User: The target is bacterial 5-hydroxyisourate hydrolase.

Target sequence: MSAITTHVLDTSRGRPAAGVAVLLETRIAGGGWRVVGRGTTDDDGRLRDLLPPDFALEEGSYRLTFDAASYFAAQGTKGFYPEVSVTFVVRDAGAHYHVPLLLSPYGYTTYRGS

Starting antibody Fv, with heavy (HC) and light (LC) chains each numbered sequentially: VH: QVQLQESGPGLVKPSETLSLTCTVSGFSVLFFLGHWVRQAPGKGLEWLGVIYSPDNAYYNTPFTSRLTISVDTSKNQFSLKLSSVTAADTAVYYCARSEKTPIDHWGQGTLVTVSS VL: EIVLTQSPDFQSVTPKEKVTITCRASQSVSNILHWYQQKPDQSPKLLIKHASTLESGIPSRFSGSGSGTDFTLTINSLEAEDAATYYCQQGYSPLVTFGQGTKLEIK

Folding the sequences together gives this model.
């Protein structure tokens, strides 16, 4: 289980959102972003191995981006978001960060979970 | 459905640059790794390289001086340029994707012949 | 460079028989070893990922085992459609390599 995890629930269907592609980036000096992880949610809508096994988590800003458009297109549904991006801060490099997404075609909610 | 499609010239003259584009649908190149793999007639698979992001690619060692892989997220494409080609570069070229390490989807392949 | 050596290079097989193909890595690749099937004039197709996990849609007669340096692909009851060339691939290194391939033909 990596230091940063997510869980995607399709609130319009009341079900886990399987097959959602996710990108994890960290902010670098100069204001850009560097990709540090990728994954796709499993049948339970979970993504537990987003970071490489040998990744040294550091304090700083991270961004999760979720491919909402491809997910809803596979469902035959049109949605409002091409992707959803959530920026958050790691202040304790030894902690675990669970950042779920509650996703529907025209809305989302995110929070720090446990 | 996930699809990858190679496009480019099927005939390239020796010493020139082979240029191929992979157009994808059913996923975004932003979220997945793009690979190029080739297969000379009657031979096995030869991995050429992978692109992680616009400024991060890895190339098979014999090709580091001649090969460039690039990605264009706005067009949902990634591309290969192989310079200074010879007859030894004649092969079927596949584009393919992975999210981490297994290469789970492949294009149909395109034959490129290097000949005068 | 991580070299993958497959065995055998070629095997002529009878339908319904059990077929075993091996892949040996020049150094440990943990379980980051994947298997592909390539039928004539077709693209490769992922069969097994991470040594032993069957890809969705692949018949259960295929299985994989191993870790570290020694890996095995097994076809438990060969069918005529399984005539193909099989490749192992490691992703432990950012520099990906494939085995040289194992060609299976039907007797």
């Amino acid at each position: 289980m990596s230091a940063i995890t997510t869980h995607v629930l399709d609130t319009s269907r009341g079900r886990p959102a399987a097959g959602v592609a996710v990108l994890l980036e960290t902010r670098i000096a100069g204001g850009g972003w560097r990709v540090v992880g990728r994954g796709t949610t499993d049948d339970d809508g979970r993504l537990r191995d987003l970071l490489p096994p040998d990744f040294a988590l550091e304090e700083g800003s991270y961004r999760l981006t979720f491919d909402a458009a491809s997910y809803f297109a596979a469902q035959g549904t049109k949605g409002f978001y091409p992707e959803v991006s959530v920026t958050f801060v790691v202040r304790d490099a030894g902690a675990h960060y669970h950042v779920p997404l509650l996703l529907s075609p025209y809305g989302y909610t995110t929070y720090r979970g446990s | 459905q996930v699809q990858l499609q190679e496009s480019g010239p099927g005939l390239v003259k020796p010493s020139e640059t082979l240029s191929l584009t992979c157009t994808v649908s059913g996923f975004s190149v932003l979220f997945f790794l793009g690979h190029w793999v080739r297969q000379a007639p009657g031979k096995g698979l030869e991995w050429l390289g992978v692109i992680y992001s616009p400024d991060n690619a890895y190339y098979n060692t014999p090709f580091t001086s001649r090969l460039t892989i690039s990605v264009d997220t706005s067009k949902n494409q990634f591309s290969l340029k192989l310079s200074s080609v010879t007859a030894a570069d004649t092969a079927v070229y596949y584009c393919a994707r992975s999210e981490k390490t297994p290469i789970d989807h492949w294009g149909q392949g395109t034959l490129v012949t290097v000949s005068s | 460079e991580i070299v993958l050596t497959q065995s055998p290079d070629f095997q002529s097989v009878t339908p319904k028989e059990k077929v075993t193909i091996t892949c040996r890595a020049s150094q440990s690749v943990s379980n980051i070893l994947h298997w592909y099937q390539q039928k004539p004039d077709q693209s490769p197709k992922l069969l097994i990922k991470h040594a032993s996990t069957l890809e969705s849609g692949i018949p259960s007669r295929f299985s994989g085992s191993g870790s570290g340096t020694d890996f095995t692909l097994t076809i438990n009851s060969l069918e005529a459609e399984d005539a193909a060339t099989y490749y192992c691939q490691q992703g432990y290194s950012p520099l990906v390599t494939f085995g040289q391939g194992t060609k299976l033909e039907i007797k």

Reply: Every structure and binding outcome here comes from computation rather than experiment.

User: For predicted binding, is the LC S52K mutant an upgrade or a downgrade?

Reply: Neither; it is predicted to be a sideways move. Position 52, in CDR-L2, makes no lasting contact with the target as serine or lysine, so the added charge has no evident partner. The starting design remains the reference.

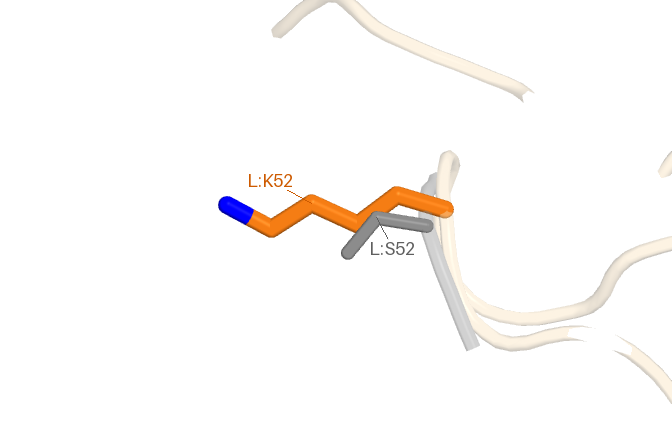
LC S52K, with no target residue near enough to draw; close-ups show old side chains gray, new ones orange and target residues blue. Each close-up shows one of several predicted models, with close polar atoms joined by dashes; the text goes by what most predictions agree on, which may be fewer bonds.

User: Is HC F31D expected to be a stronger binder?

Reply: No, it is predicted to be far weaker. HC Phe31, in CDR-H1, nestles against the target's Ala21, Val22, Leu23, Thr65, Phe66 and Asp67, and its backbone hydrogen-bonds to target Arg38. The mutant cannot be placed reliably on the target. Aspartate probably fails to cover this largely nonpolar patch, and Asp67 may repel it.

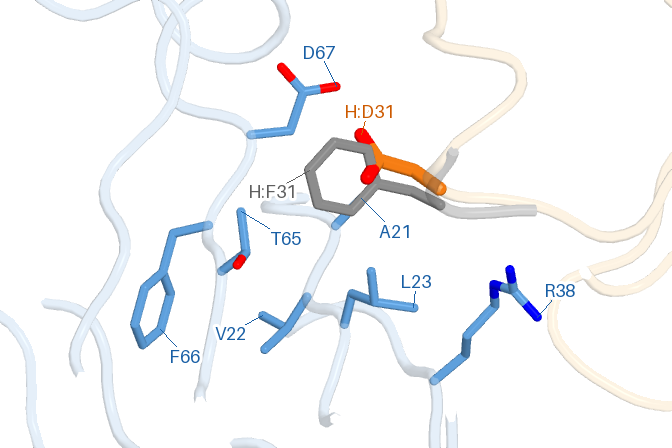
HC F31D laid onto the reference pose, with target Ala21, Val22, Leu23, Arg38, Thr65, Phe66 and Asp67.

User: Claim: HC E99Q and the reference are predicted to bind about equally. True or false?

Reply: False; the mutant is predicted to bind better and becomes the reference. HC Glu99, in CDR-H3, rests against target Gly39 and hydrogen-bonds to the backbone and side chain of target Thr40. Glutamine keeps these contacts, adds a bond to the Gly39 backbone and leans on target Arg38. Its amide can donate hydrogen bonds as well as accept them, which likely suits this strand.

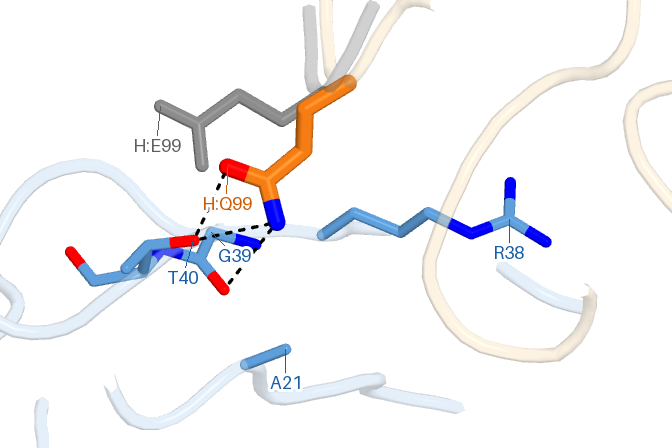
HC E99Q with target Ala21, Arg38, Gly39 and Thr40.

User: Is HC S28G an upgrade or a downgrade?

Reply: A predicted upgrade, and it is carried forward. HC Ser28, in CDR-H1, only grazes target Asp67, whereas glycine hydrogen-bonds to that loop residue through its backbone. HC Leu30 loses its contact with target Leu23. Glycine may permit a backbone shape that is less comfortable for serine.

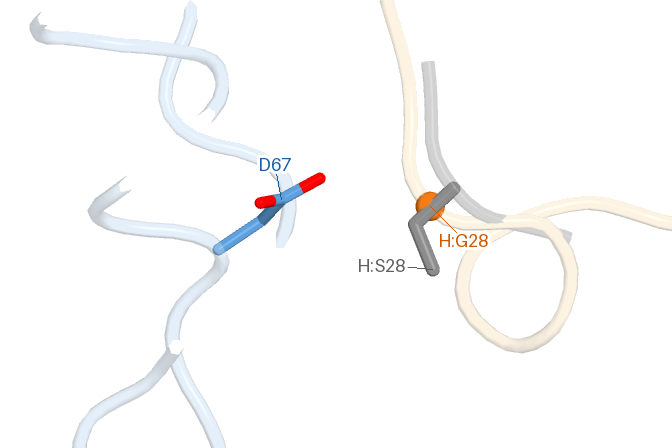
HC S28G with target Asp67.

User: Is HC L33M a stronger binder?

Reply: Yes, it is computed to be stronger, so the replacement joins the reference. HC Leu33, in CDR-H1, lies against target Arg38, which methionine only brushes. Meanwhile HC Lys100 gains a hydrogen bond to the Arg38 backbone. The unbranched, flexible methionine may let its neighbours settle, though its own contacts don't explain the gain.

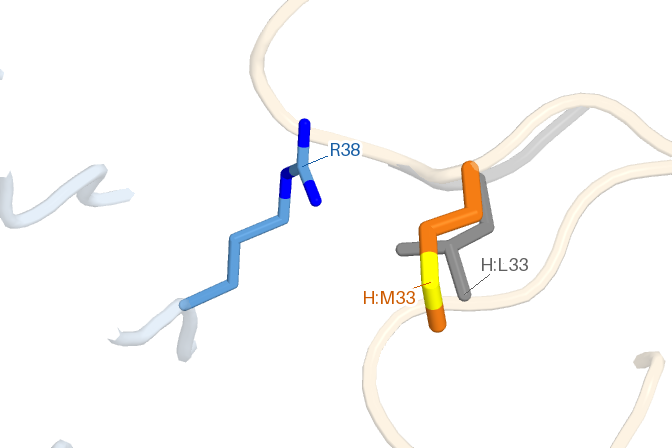
HC L33M with target Arg38.

User: Claim: HC S53G binds about as well as the reference. True or false?

Reply: False; its predicted binding is worse. HC Ser53, in CDR-H2, lightly touches target Val35, and glycine makes an equally faint contact with target Arg38. That explains little, although glycine could make this loop too loose.

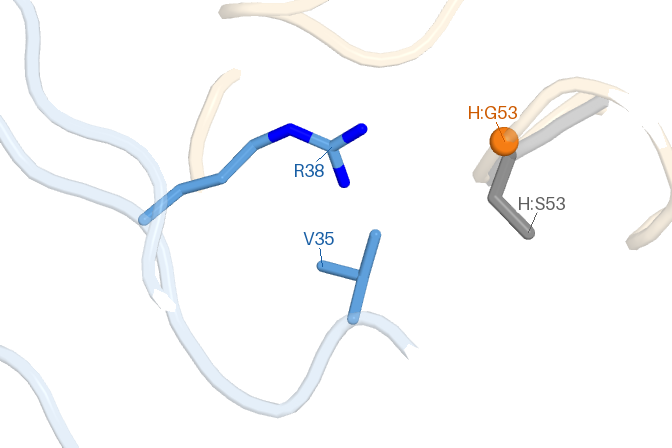
HC S53G with target Val35 and Arg38.

User: Does LC L95K come out as an upgrade or a downgrade?

Reply: Neither; modelled binding is about level, and the reference stands. Neither leucine nor lysine at this CDR-L3 position engages the target consistently, which probably explains the indifference.

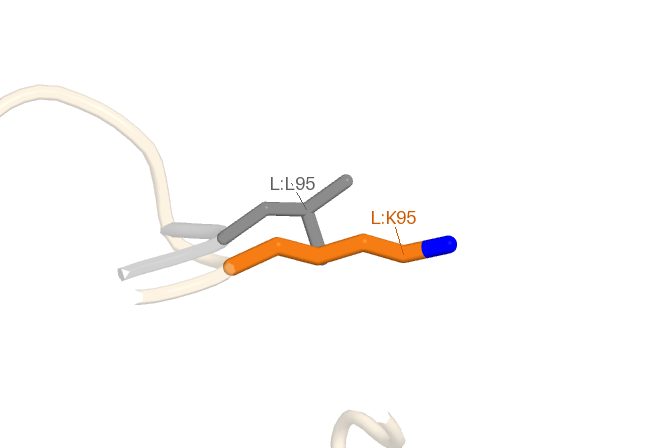
LC L95K, with no target residue close enough to show.

User: Does HC K100H bind more strongly?

Reply: No, it is expected to bind more weakly. HC Lys100, in CDR-H3, forms a salt bridge with target Asp49 and hydrogen-bonds to the backbones of target Arg38 and Asp49. Histidine keeps only the Arg38 bond. Being shorter and mostly uncharged, it presumably cannot reach and pair with the acidic loop residue.

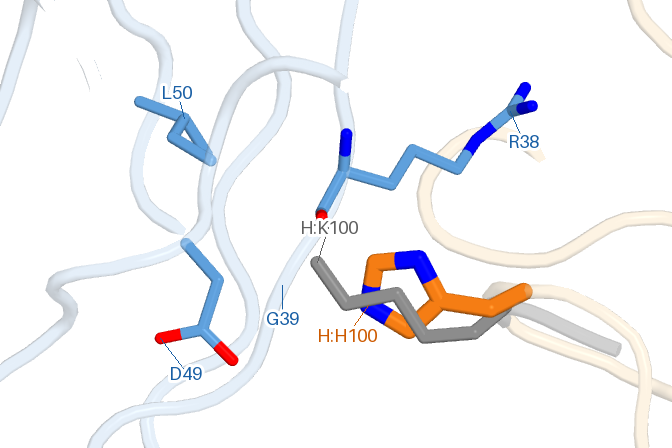
HC K100H with target Arg38, Gly39, Asp49 and Leu50.

User: Claim: HC F32E and the reference bind about equally. True or false?

Reply: False; the mutant is predicted to bind far worse. HC Phe32, in CDR-H1, sits against target Ala21, and with glutamate no dependable binding arrangement emerges. A carboxylate is probably costly beside this nonpolar spot, and losing the ring may also unsettle the loop.

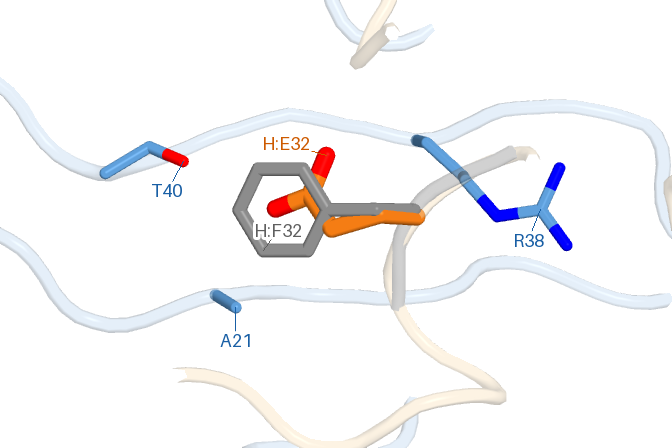
HC F32E with target Ala21, Arg38 and Thr40.

User: Is HC S53F an upgrade or a downgrade for binding?

Reply: A large predicted downgrade. Phenylalanine presses against target Val35, which HC Ser53 only skims, so the contacts alone don't account for the loss. The ring may be too bulky to fit without strain.

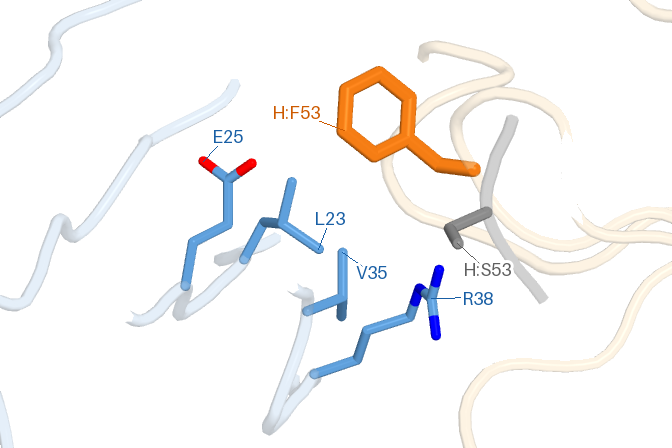
HC S53F with target Leu23, Glu25, Val35 and Arg38.

User: Is the HC Y52E mutant a stronger binder?

Reply: No, it is modelled to bind about as well, and the reference keeps tyrosine. HC Tyr52, in CDR-H2, lies on target Val35 and hydrogen-bonds through its own backbone to target Arg38. Glutamate gives up the Val35 contact but keeps that bond, and the HC Phe31 backbone gains one to Arg38. The ring seems dispensable, or the extra bond offsets its loss.

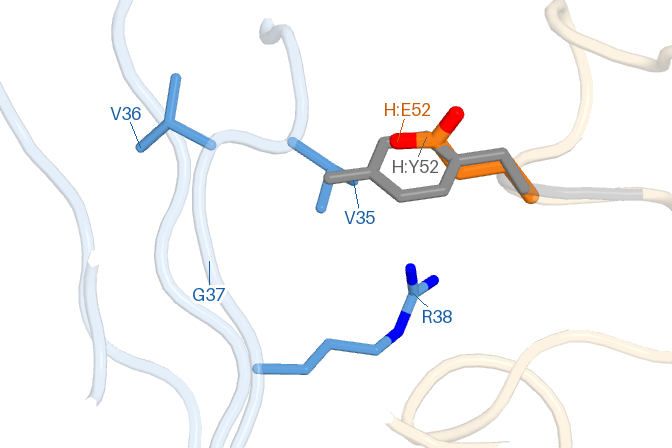
HC Y52E with target Val35, Val36, Gly37 and Arg38.

User: Claim: HC F32H roughly matches the reference in binding. True or false?

Reply: False; computed binding is worse. Where HC Phe32 rests on target Ala21, histidine only grazes it and target Arg38. A smaller, more polar ring apparently fills this space less well.

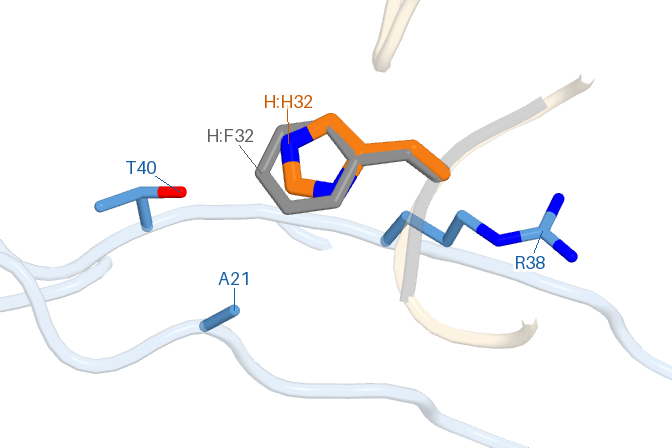
HC F32H with target Ala21, Arg38 and Thr40.

User: Is the HC G28Y replacement an upgrade or a downgrade?

Reply: A predicted downgrade. Tyrosine lies against target Asp67 but lacks the backbone hydrogen bond that HC Gly28 makes there. HC Leu30 recovers its contact with target Leu23 and the HC Phe31 backbone bonds to target Arg38, but HC Phe32 comes away from target Ala21. The large ring seems to rearrange CDR-H1 at a net cost.

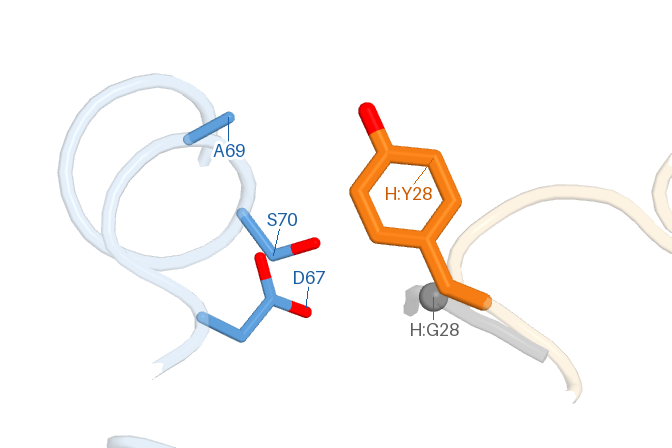
HC G28Y with target Asp67, Ala69 and Ser70.

User: Does HC G28N make a stronger binder?

Reply: No, predicted binding is about the same, so glycine stays. Asparagine trades the backbone bond to target Asp67 for light contacts with that residue and the target's helical Ser70, while HC Leu30 again meets target Leu23. That bond therefore looks replaceable. Asparagine, like glycine, tolerates unusual backbone angles, which may be what matters here.

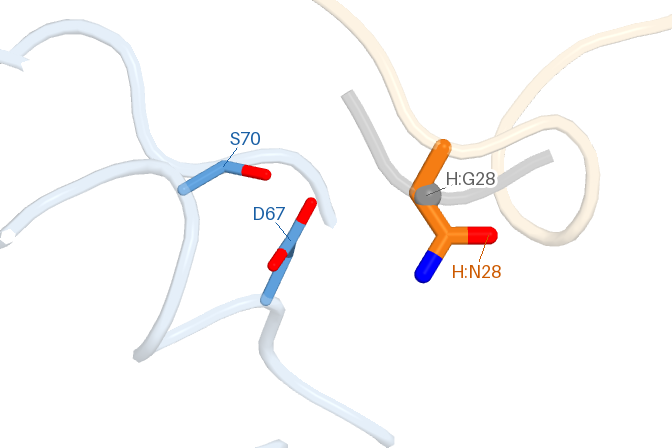
HC G28N with target Asp67 and Ser70.

User: Claim: HC F32L and the reference bind about equally. True or false?

Reply: False; the mutant is expected to bind worse. Leucine loses the hold of HC Phe32 on target Ala21 and only brushes target Arg38. HC Phe27 now meets Ala21, but HC Gln99 loses its Arg38 contact and its bond to the backbone of target Thr40. HC Lys100 comes to lie against target Asp49 while losing its bond to that residue's backbone. This suggests that the phenyl ring also helps position CDR-H3.

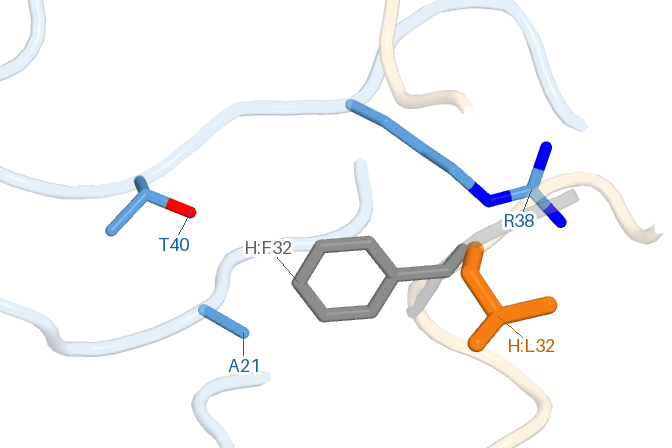
HC F32L with target Ala21, Arg38 and Thr40.

User: Is HC S53R an upgrade or a downgrade?

Reply: A downgrade in modelled binding. Arginine lies along target Arg34 and Val35, whereas HC Ser53 just reaches Val35. Its bulk, and a positive charge beside Arg34, may outweigh the added contact.

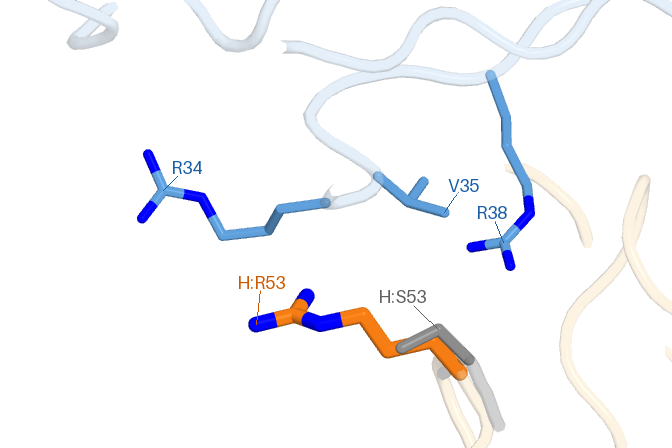
HC S53R with target Arg34, Val35 and Arg38.

User: Which design is best overall?

Reply: HC S28G/L33M/E99Q, with LC unchanged. It is predicted to bind far better than the start, and its interface is modelled with confidence.

Its sequence: VH: QVQLQESGPGLVKPSETLSLTCTVSGFGVLFFMGHWVRQAPGKGLEWLGVIYSPDNAYYNTPFTSRLTISVDTSKNQFSLKLSSVTAADTAVYYCARSQKTPIDHWGQGTLVTVSS VL: EIVLTQSPDFQSVTPKEKVTITCRASQSVSNILHWYQQKPDQSPKLLIKHASTLESGIPSRFSGSGSGTDFTLTINSLEAEDAATYYCQQGYSPLVTFGQGTKLEIK

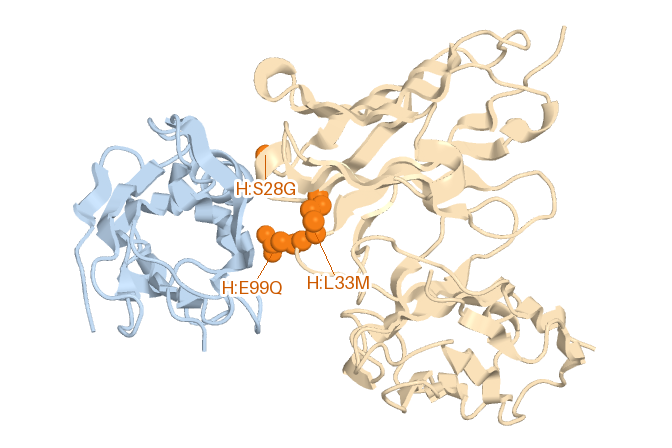
The final complex, with the target pale blue, the binder pale orange and HC S28G/L33M/E99Q as orange spheres.

User: What does this target want from a binder?

Reply: The predictions favor an interface carried by HC. They prefer phenylalanine at HC 31, covering the target's strands around Leu23 and Phe66, and at HC 32, against target Ala21. In CDR-H3 they favor the amide of Gln99 for bonding to target Gly39 and Thr40, and the long, positive Lys100 for target Asp49. The backbones of HC Leu30 and Tyr52 hold target Arg38. Around this core, they favor glycine or asparagine at HC 28, methionine over leucine at HC 33 and serine at HC 53.

They disfavor acidic residues at HC 31 and 32, histidine or leucine at HC 32, histidine at HC 100, tyrosine at HC 28, and either glycine or bulky side chains at HC 53. Glutamate at HC 52 and lysine at LC 52 or 95 leave predicted binding about unchanged.